# Fitting a minibinder to a bS18 acetyltransferase

A tyrosine on one of the target's β-strands offered two things at once: an aromatic ring to lean against and a backbone open to hydrogen bonding. The target was the [ribosomal protein bS18]-alanine N-acetyltransferase of Neptunicella marina, and its partner was a 65-residue helical minibinder. All structures and outcomes here were computed, not measured.

Target sequence: MSYANFLSCLSGKYFAFVAYQNEQLVGLYLAHQVLDELTLIEVGVAPEYRGKGYGKALMQHFEQQGVKRGAQQFWLEVRESNHIAIALYQSLDFSEIEIRKNYYPSENGHENAVVMSKFTF

Starting binder: MDIFKKYFGISQEEFIEQLKKAKDPDEFLFKKLKEYRRLAGGFTFEEAKELLEIVEFAYKILKSQ

Backbone model:
Amino acid sequence: MSYANFLSCLSGKYFAFVAYQNEQLVGLYLAHQVLDELTLIEVGVAPEYRGKGYGKALMQHFEQQGVKRGAQQFWLEVRESNHIAIALYQSLDFSEIEIRKNYYPSENGHENAVVMSKFTF
Amino acid sequence: MDIFKKYFGISQEEFIEQLKKAKDPDEFLFKKLKEYRRLAGGFTFEEAKELLEIVEFAYKILKSQ
Repeated sequence: MSYANFLSCLSGKYFAFVAYQNEQLVGLYLAHQVLDELTLIEVGVAPEYRGKGYGKALMQHFEQQGVKRGAQQFWLEVRESNHIAIALYQSLDFSEIEIRKNYYPSENGHENAVVMSKFTF
Repeated sequence: MDIFKKYFGISQEEFIEQLKKAKDPDEFLFKKLKEYRRLAGGFTFEEAKELLEIVEFAYKILKSQ
């Protein structure tokens, strides 16, 4: 799987990578850095490549890029009901830090967000 | 469809104007992306691609100033 730096010519506090397998778009992520903290804004795997470990690979690439860029802490937010994503992040040593009540709109009101974090050290 | 209207409720021209006038354009953009992520019911892969394009567009605007 190869990675392309989507924002390489436009660098600022954001970085983003797009991942390819056999010239097919597999996934992407978007990150935002302030000082030594990175927020994962989005990570996605193309539908036809889900369930094959590409989500974990993307997260590992994000973390490697973050360490290279001087990050000491990673942050993300996820719907409380997204048990698959939460399990993935926990397997990568992210820990639950906070519940933000009623953060996400949903069909019948709101859903909580789980705020998760990991230190690089 | 105007993707700025879809994601931020403003026209592309309004987005450009607000971005150029922001004291901290990076923070302006971050808040917009976080607001969208909060309001979307769930992200499709296509929506994620559009978000990357919006960030690229914003940085091209700022670079041209």

That tyrosine, Y14, met the binder's third helix, which also reached target I41, E42 and Y103. The fourth helix lay along a largely nonpolar surface that included target F6, L10, L28 and L30. Each mutant carried swaps in the binder and was compared with the working design, the best up to that point.

## F30Y, L33R, K49R and Y59L

The takeaway for these swaps was that predicted binding deteriorated sharply. No reliable pose emerged. Binder F30, L33 and Y59 had all touched target Y14, so its surroundings were heavily altered, but no single swap could be blamed.

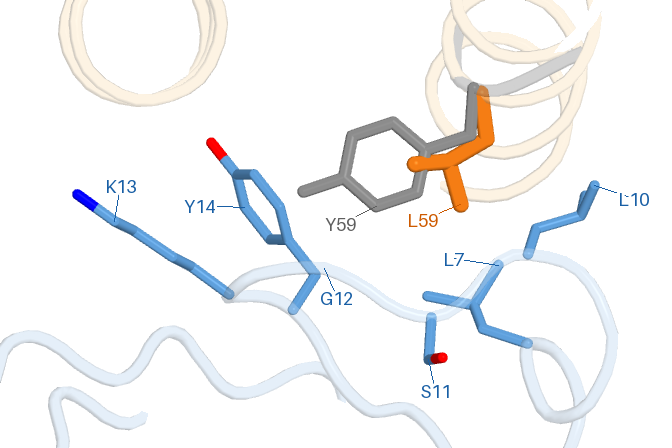
Y59L near target L10, G12 and Y14, with the mutant laid onto the earlier pose (old side chain gray, new one orange, target residues blue). Each close-up shows one of several predicted models, with close polar atoms joined by dashes; some don't hold up in repeat predictions, and the text doesn't count them.

## K49A

For K49A, the computed verdict was weaker binding. The lysine, on helix 4, had rested against target L25, whereas alanine only grazed target L28. Lysine's long hydrocarbon stem probably supplied packing that a methyl group could not.

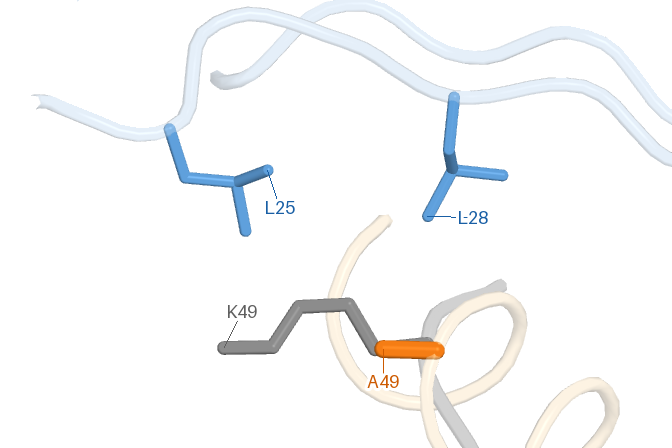
K49A beside target L25 and L28.

## K34Q, K49R, L52G and K63Y

Following these swaps, modelled binding was reduced. Glycine gave up L52's contacts with target F6, A16, L28 and L30. Also gone were K34's salt bridge to target E77, K49's contact with L25 and K63's hydrogen bond to the C9 backbone. New hydrogen bonds elsewhere apparently did not compensate, and the starting binder remained the working design.

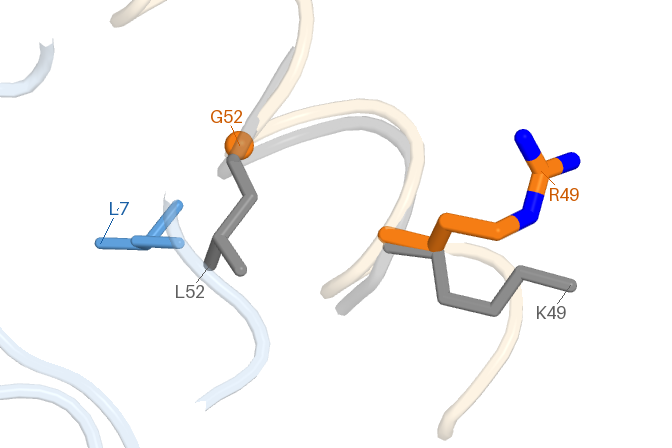
L52G and K49R with target L7, the old binder laid onto the new pose.

## R37K

Introduced into helix 3, R37K improved the predicted affinity and was carried forward. Arginine had hydrogen-bonded to target Y104 and the backbones of I41 and E77, and formed a salt bridge with E42. Lysine kept just the I41 bond and the salt bridge, while binder Y59 gained a bond to the target Y14 backbone. The slimmer cation may have fitted more easily, though the contacts alone did not explain the gain.

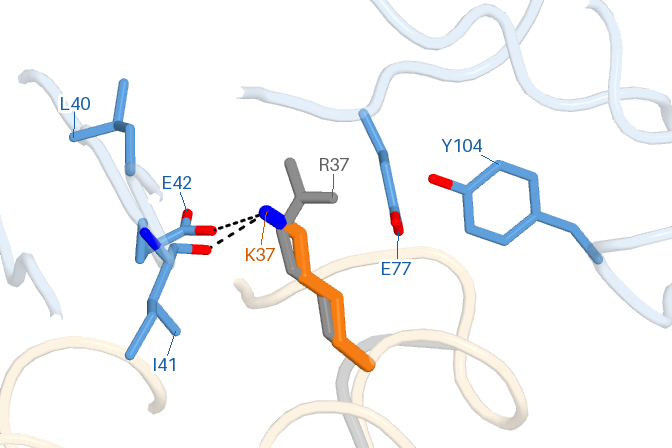
R37K among target I41, E42, E77 and Y104.

## I10V, D26Q, A48G and Y59Q

These swaps were expected to improve binding greatly, and all entered the working design. Q26 added contact with target Y14 while keeping the backbone hydrogen bond to it. Q59 left Y14 and lay against target L10 and S11. G48 only brushed target L28, and nearby binder L51 now reached target L30 and E42, perhaps because glycine allowed a closer approach. V10 made no lasting contact. The credit belonged to the set.

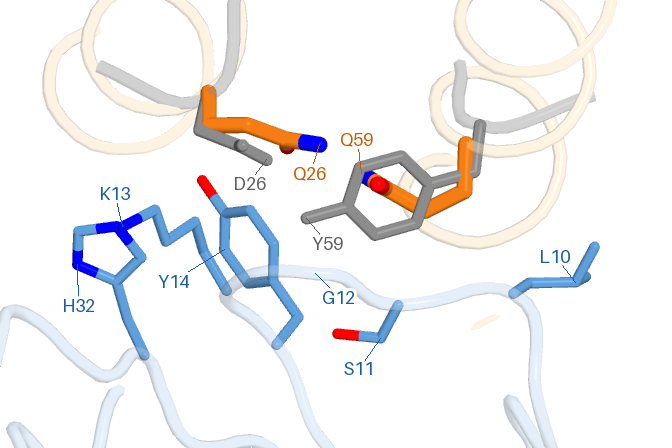
Y59Q and D26Q along target L10, S11, K13 and Y14.

## L52I

Applied to this binder, L52I was predicted to be roughly neutral and was not kept. Isoleucine held on to target A16 and traded F6, L28 and L30 for C9. The patch seemed to tolerate a different shape at the same nonpolar volume.

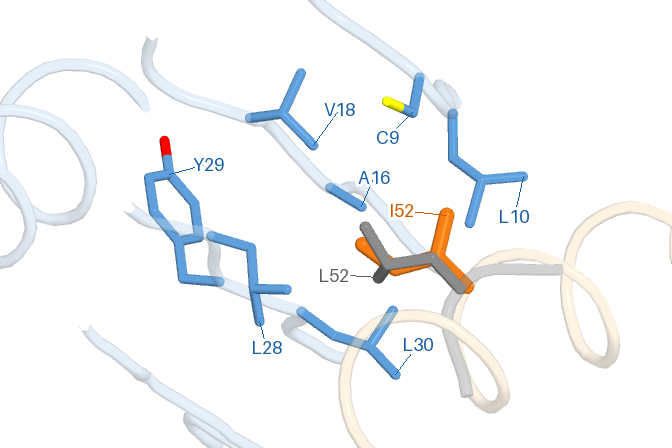
L52I near target C9, A16, L28 and L30.

## F4Y, Q26L, F43Y and L52I

Here the takeaway was a steep fall in predicted binding. L26 and Y43 retained their predecessors' target contacts, and Y4 stayed off the interface. Because L52I alone had been neutral, suspicion fell on the other swaps or the combination, but the contacts gave no clear cause.

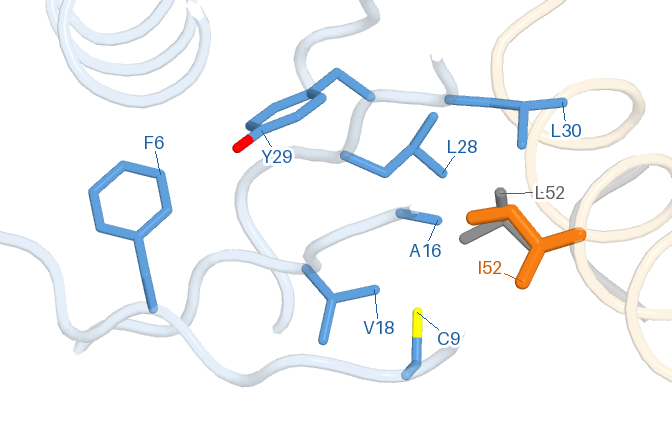
L52I with target F6, C9, A16 and L28.

## R38K, F43L, F45Y and L52A

The computed verdict on this mutant was much weaker binding, with no dependable pose. Binder F45 had nestled against target L25, G27, L28 and the stretch from G44 to P47, where an added hydroxyl might have clashed. However, L52 shrank at the same time, and the residues facing target Y103 and E42 changed too, so the cause stayed unresolved.

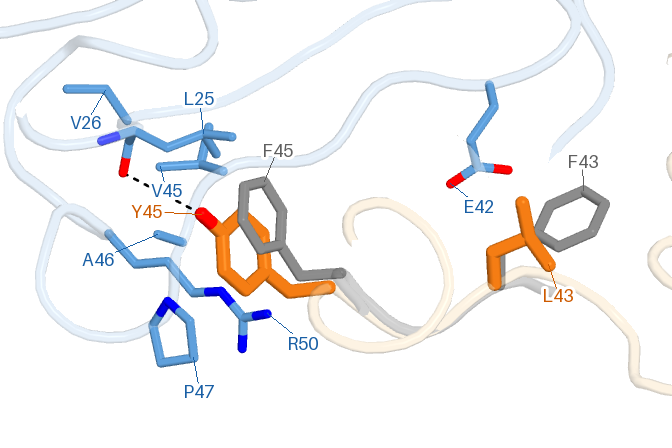
F45Y and F43L near target L25, E42, V45 and P47.

## L33M

Following L33M, modelled binding was greatly reduced. Leucine had only skimmed target L30, while methionine pressed against both L30 and Y14. Meanwhile, binder L29 lost target Y14, L51 lost E42 and K60 lost L10. The longer side chain may have gained its contacts by displacing others.

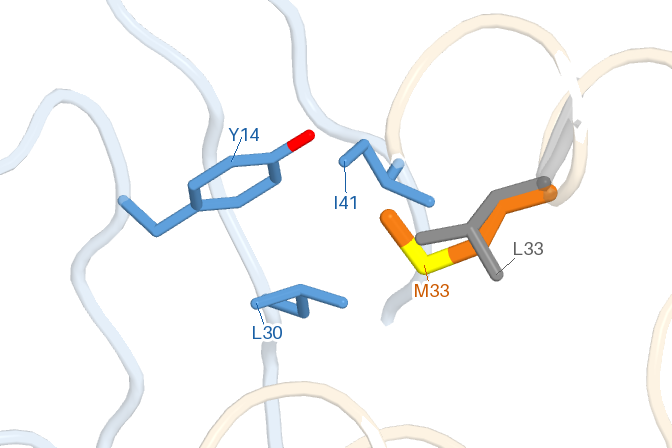
L33M among target Y14, L30 and I41.

## L52W

Introduced into helix 4, L52W severely compromised the predicted affinity. Tryptophan kept target F6 but reached V18 and Y20 in place of A16, L28 and L30. The pose shifted, and binder Q26 lost its backbone hydrogen bond to target Y14. The indole was probably too bulky for leucine's niche.

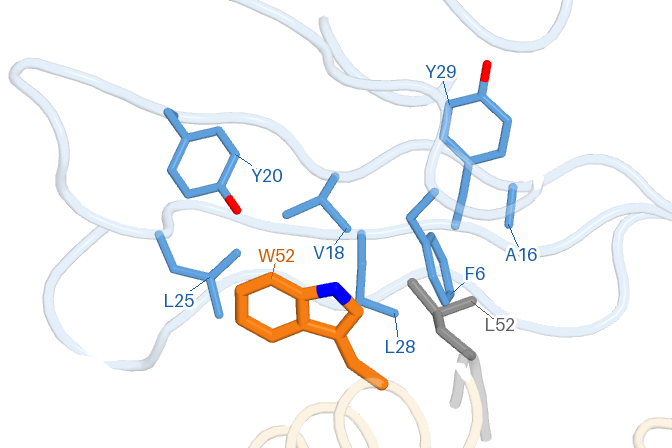
L52W among target F6, A16, V18 and Y20.

## K34M

K34M was expected to improve binding, and it joined the working design. Lysine had paired with target E77 but also lay near the like charge of target R100. Methionine gave up both interactions and settled against target I41. Nonpolar contact without repulsion plausibly outweighed the salt bridge, even though binder R38 also lost its bond to the target Y103 backbone.

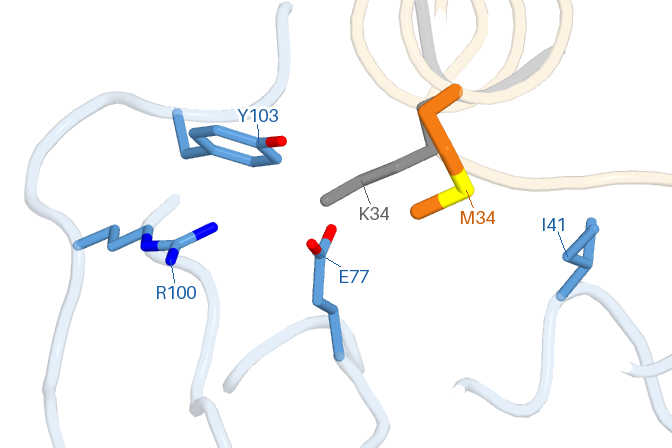
K34M near target I41, E77 and R100.

## F45M

Applied to the working design, F45M was predicted to be highly detrimental. Methionine still met target L28, G44, V45 and A46 but lost L25, G27 and P47. Glycines leave room for a flat ring to approach the backbone, and a narrow, flexible chain probably could not cover the same surface.

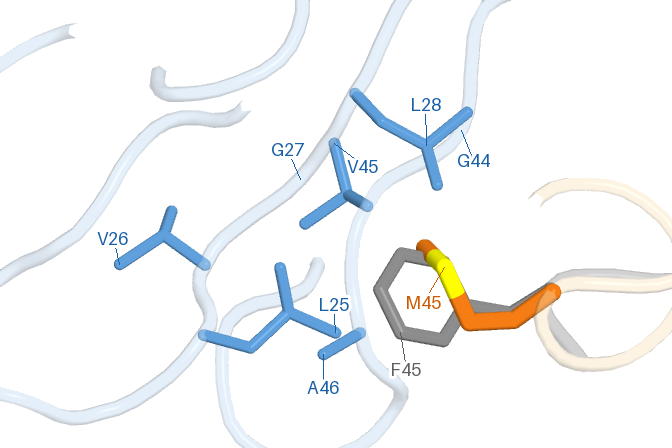
F45M against target L25, G27, L28 and G44 to A46.

## Q26E, L39I, F43R and G48A

The takeaway for this mutant was far poorer predicted binding. E26 lost contact with target K13 and the backbone bond to Y14. R43 brought a positive charge close to target R79, and binder G41 lost its backbone bond to that arginine. A48 restored a methyl against target L28 and E42, while I39 changed little. Repulsion and lost hydrogen bonds were plausible causes, neither tested alone.

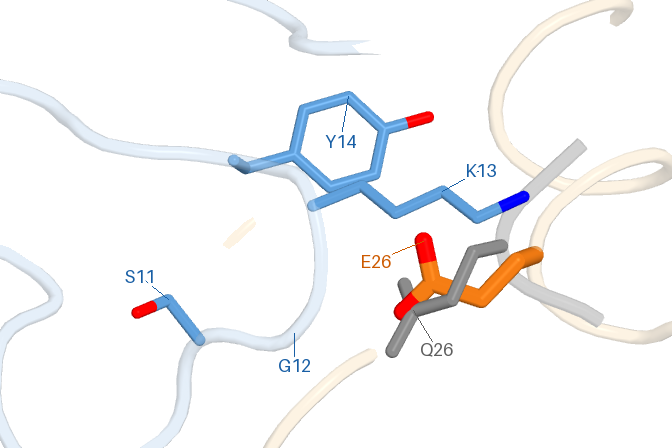
Q26E beside target K13 and Y14.

## F30L

For F30L, the computed verdict was weaker binding. Leucine kept the backbone bond to target Y14 and the contacts with H32 and I41, and gained some packing with Y14. It lost target T39, however, and binder Q59 slipped from target L10 and S11. The broader ring may have seated helix 3 better.

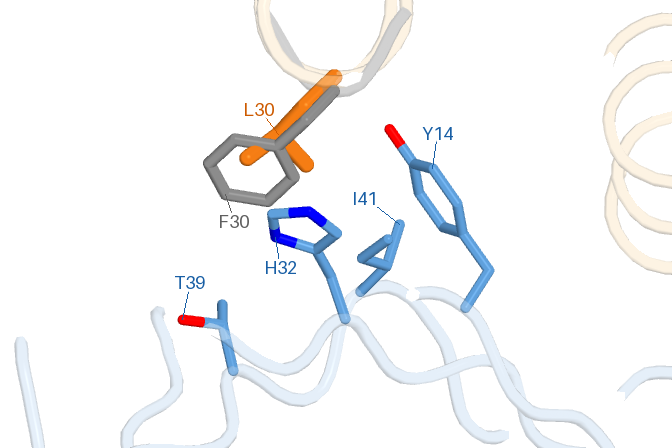
F30L among target Y14, H32, T39 and I41.

## E27M

Following E27M, modelled binding was reduced. Glutamate had lightly touched target H32 and V34, and methionine lay more firmly on H32. Yet binder L52 lost target A16, and Q59 lost its hydrogen bond to S11. A local gain on helix 3 seemed to come at the expense of helix 4.

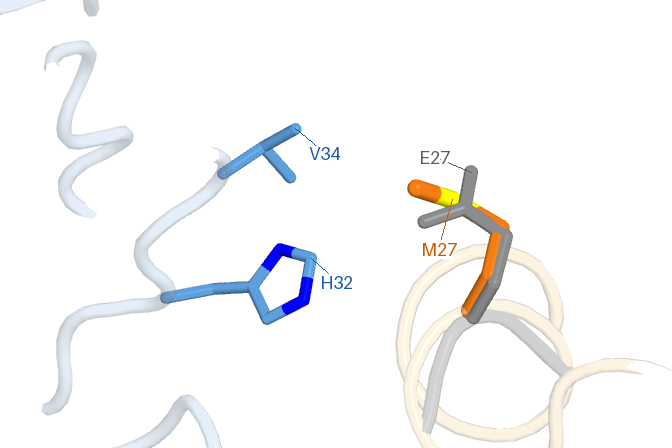
E27M near target H32 and V34.

## L29W, M34R, K37Y and F45M

Introduced together, these swaps badly compromised the predicted affinity and left no trustworthy pose. F45M had already been costly alone. The others added bulk beside target Y14, returned a positive charge to binder position 34 and removed the amine that bonded to target I41, but their separate effects were unknown.

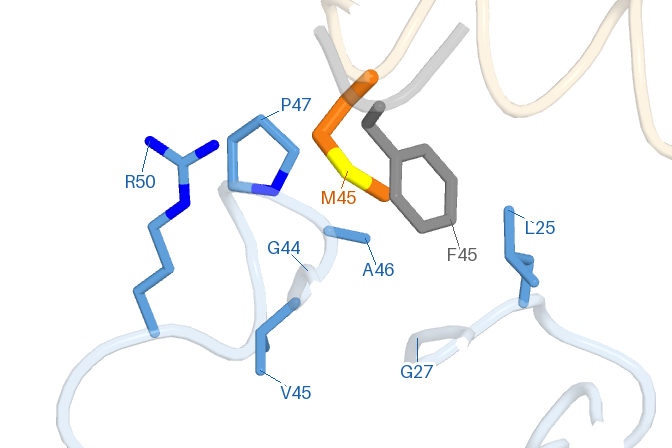
F45M near target L25, G27, G44 and P47.

## Q59Y

Q59Y was expected to weaken binding. The restored tyrosine touched target L10 and S11, as glutamine had, but lacked the hydrogen bond to S11. This reversal isolated one of the earlier grouped swaps and suggested that the target loop favored glutamine's amide.

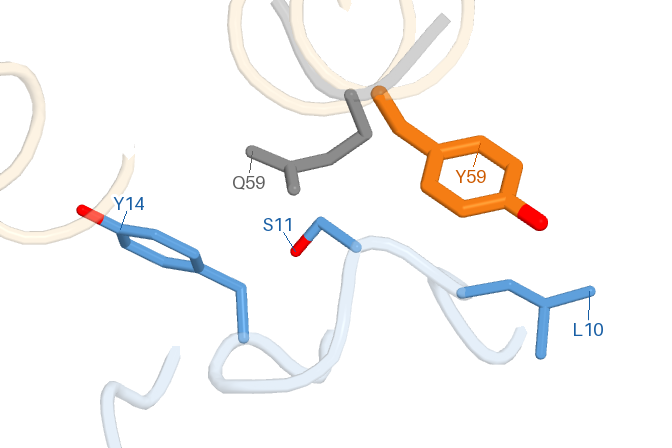
Q59Y near target L10, S11 and Y14.

## L52A

Applied alone, L52A was predicted to be strongly detrimental. Alanine kept target F6 but lost A16 and L28, and neighboring binder L51 lost target L30 and E42. Taken with the glycine, isoleucine and tryptophan mutants, this pointed to a niche sized for leucine or its isomer.

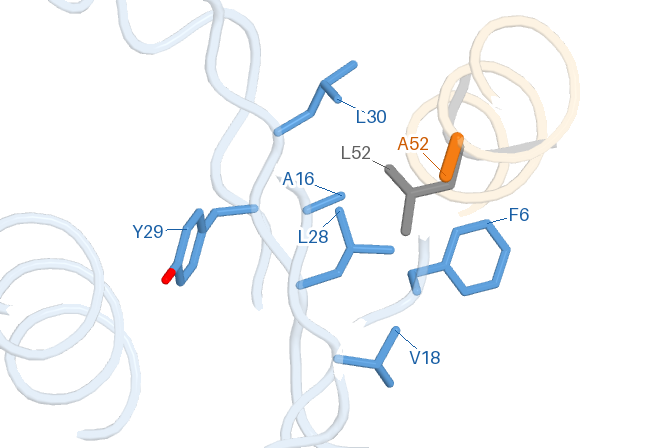
L52A near target F6, A16 and L28.

## What the target wanted

The best design overall carried I10V, D26Q, K34M, R37K, A48G and Y59Q. Its predicted binding was far better than the starting binder's, and its interface was modelled with confidence.

Final binder: MDIFKKYFGVSQEEFIEQLKKAKDPQEFLFKKLMEYKRLAGGFTFEEGKELLEIVEFAQKILKSQ

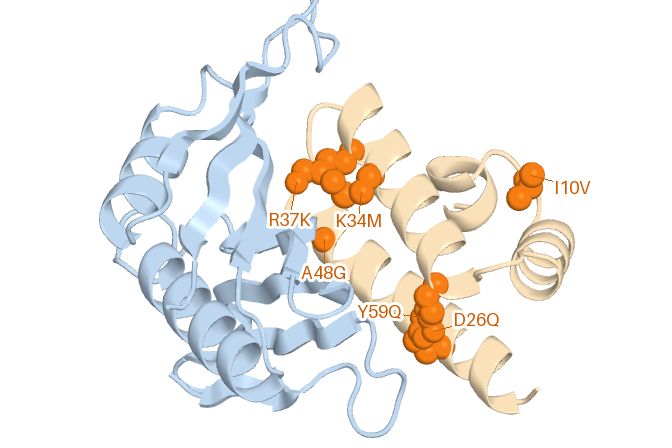
The final complex, with the target pale blue, the binder pale orange and side chains that differ from the start as orange spheres.

On helix 4, the predictions favored phenylalanine at binder position 45, spanning target L25 to P47 across the G27 and G44 surface, and a leucine-sized aliphatic residue at 52, against target F6, A16 and L28. They preferred lysine to alanine at 49, beside target L25, and glutamine to tyrosine at 59, bonded to target S11.

On helix 3, they favored phenylalanine at 30, with methionine at 34 and lysine at 37 both engaging target I41. Binder Q26 and F30 held target Y14 through backbone hydrogen bonds, although Q26, like G48, was supported only as part of a set.

The predictions argued against replacing the ring at 45 with a flexible chain, against much smaller or larger residues at 52, and against methionine at 27 or 33, where new contacts came with losses elsewhere. More tentatively, they disfavored positive charge near target R79 or R100.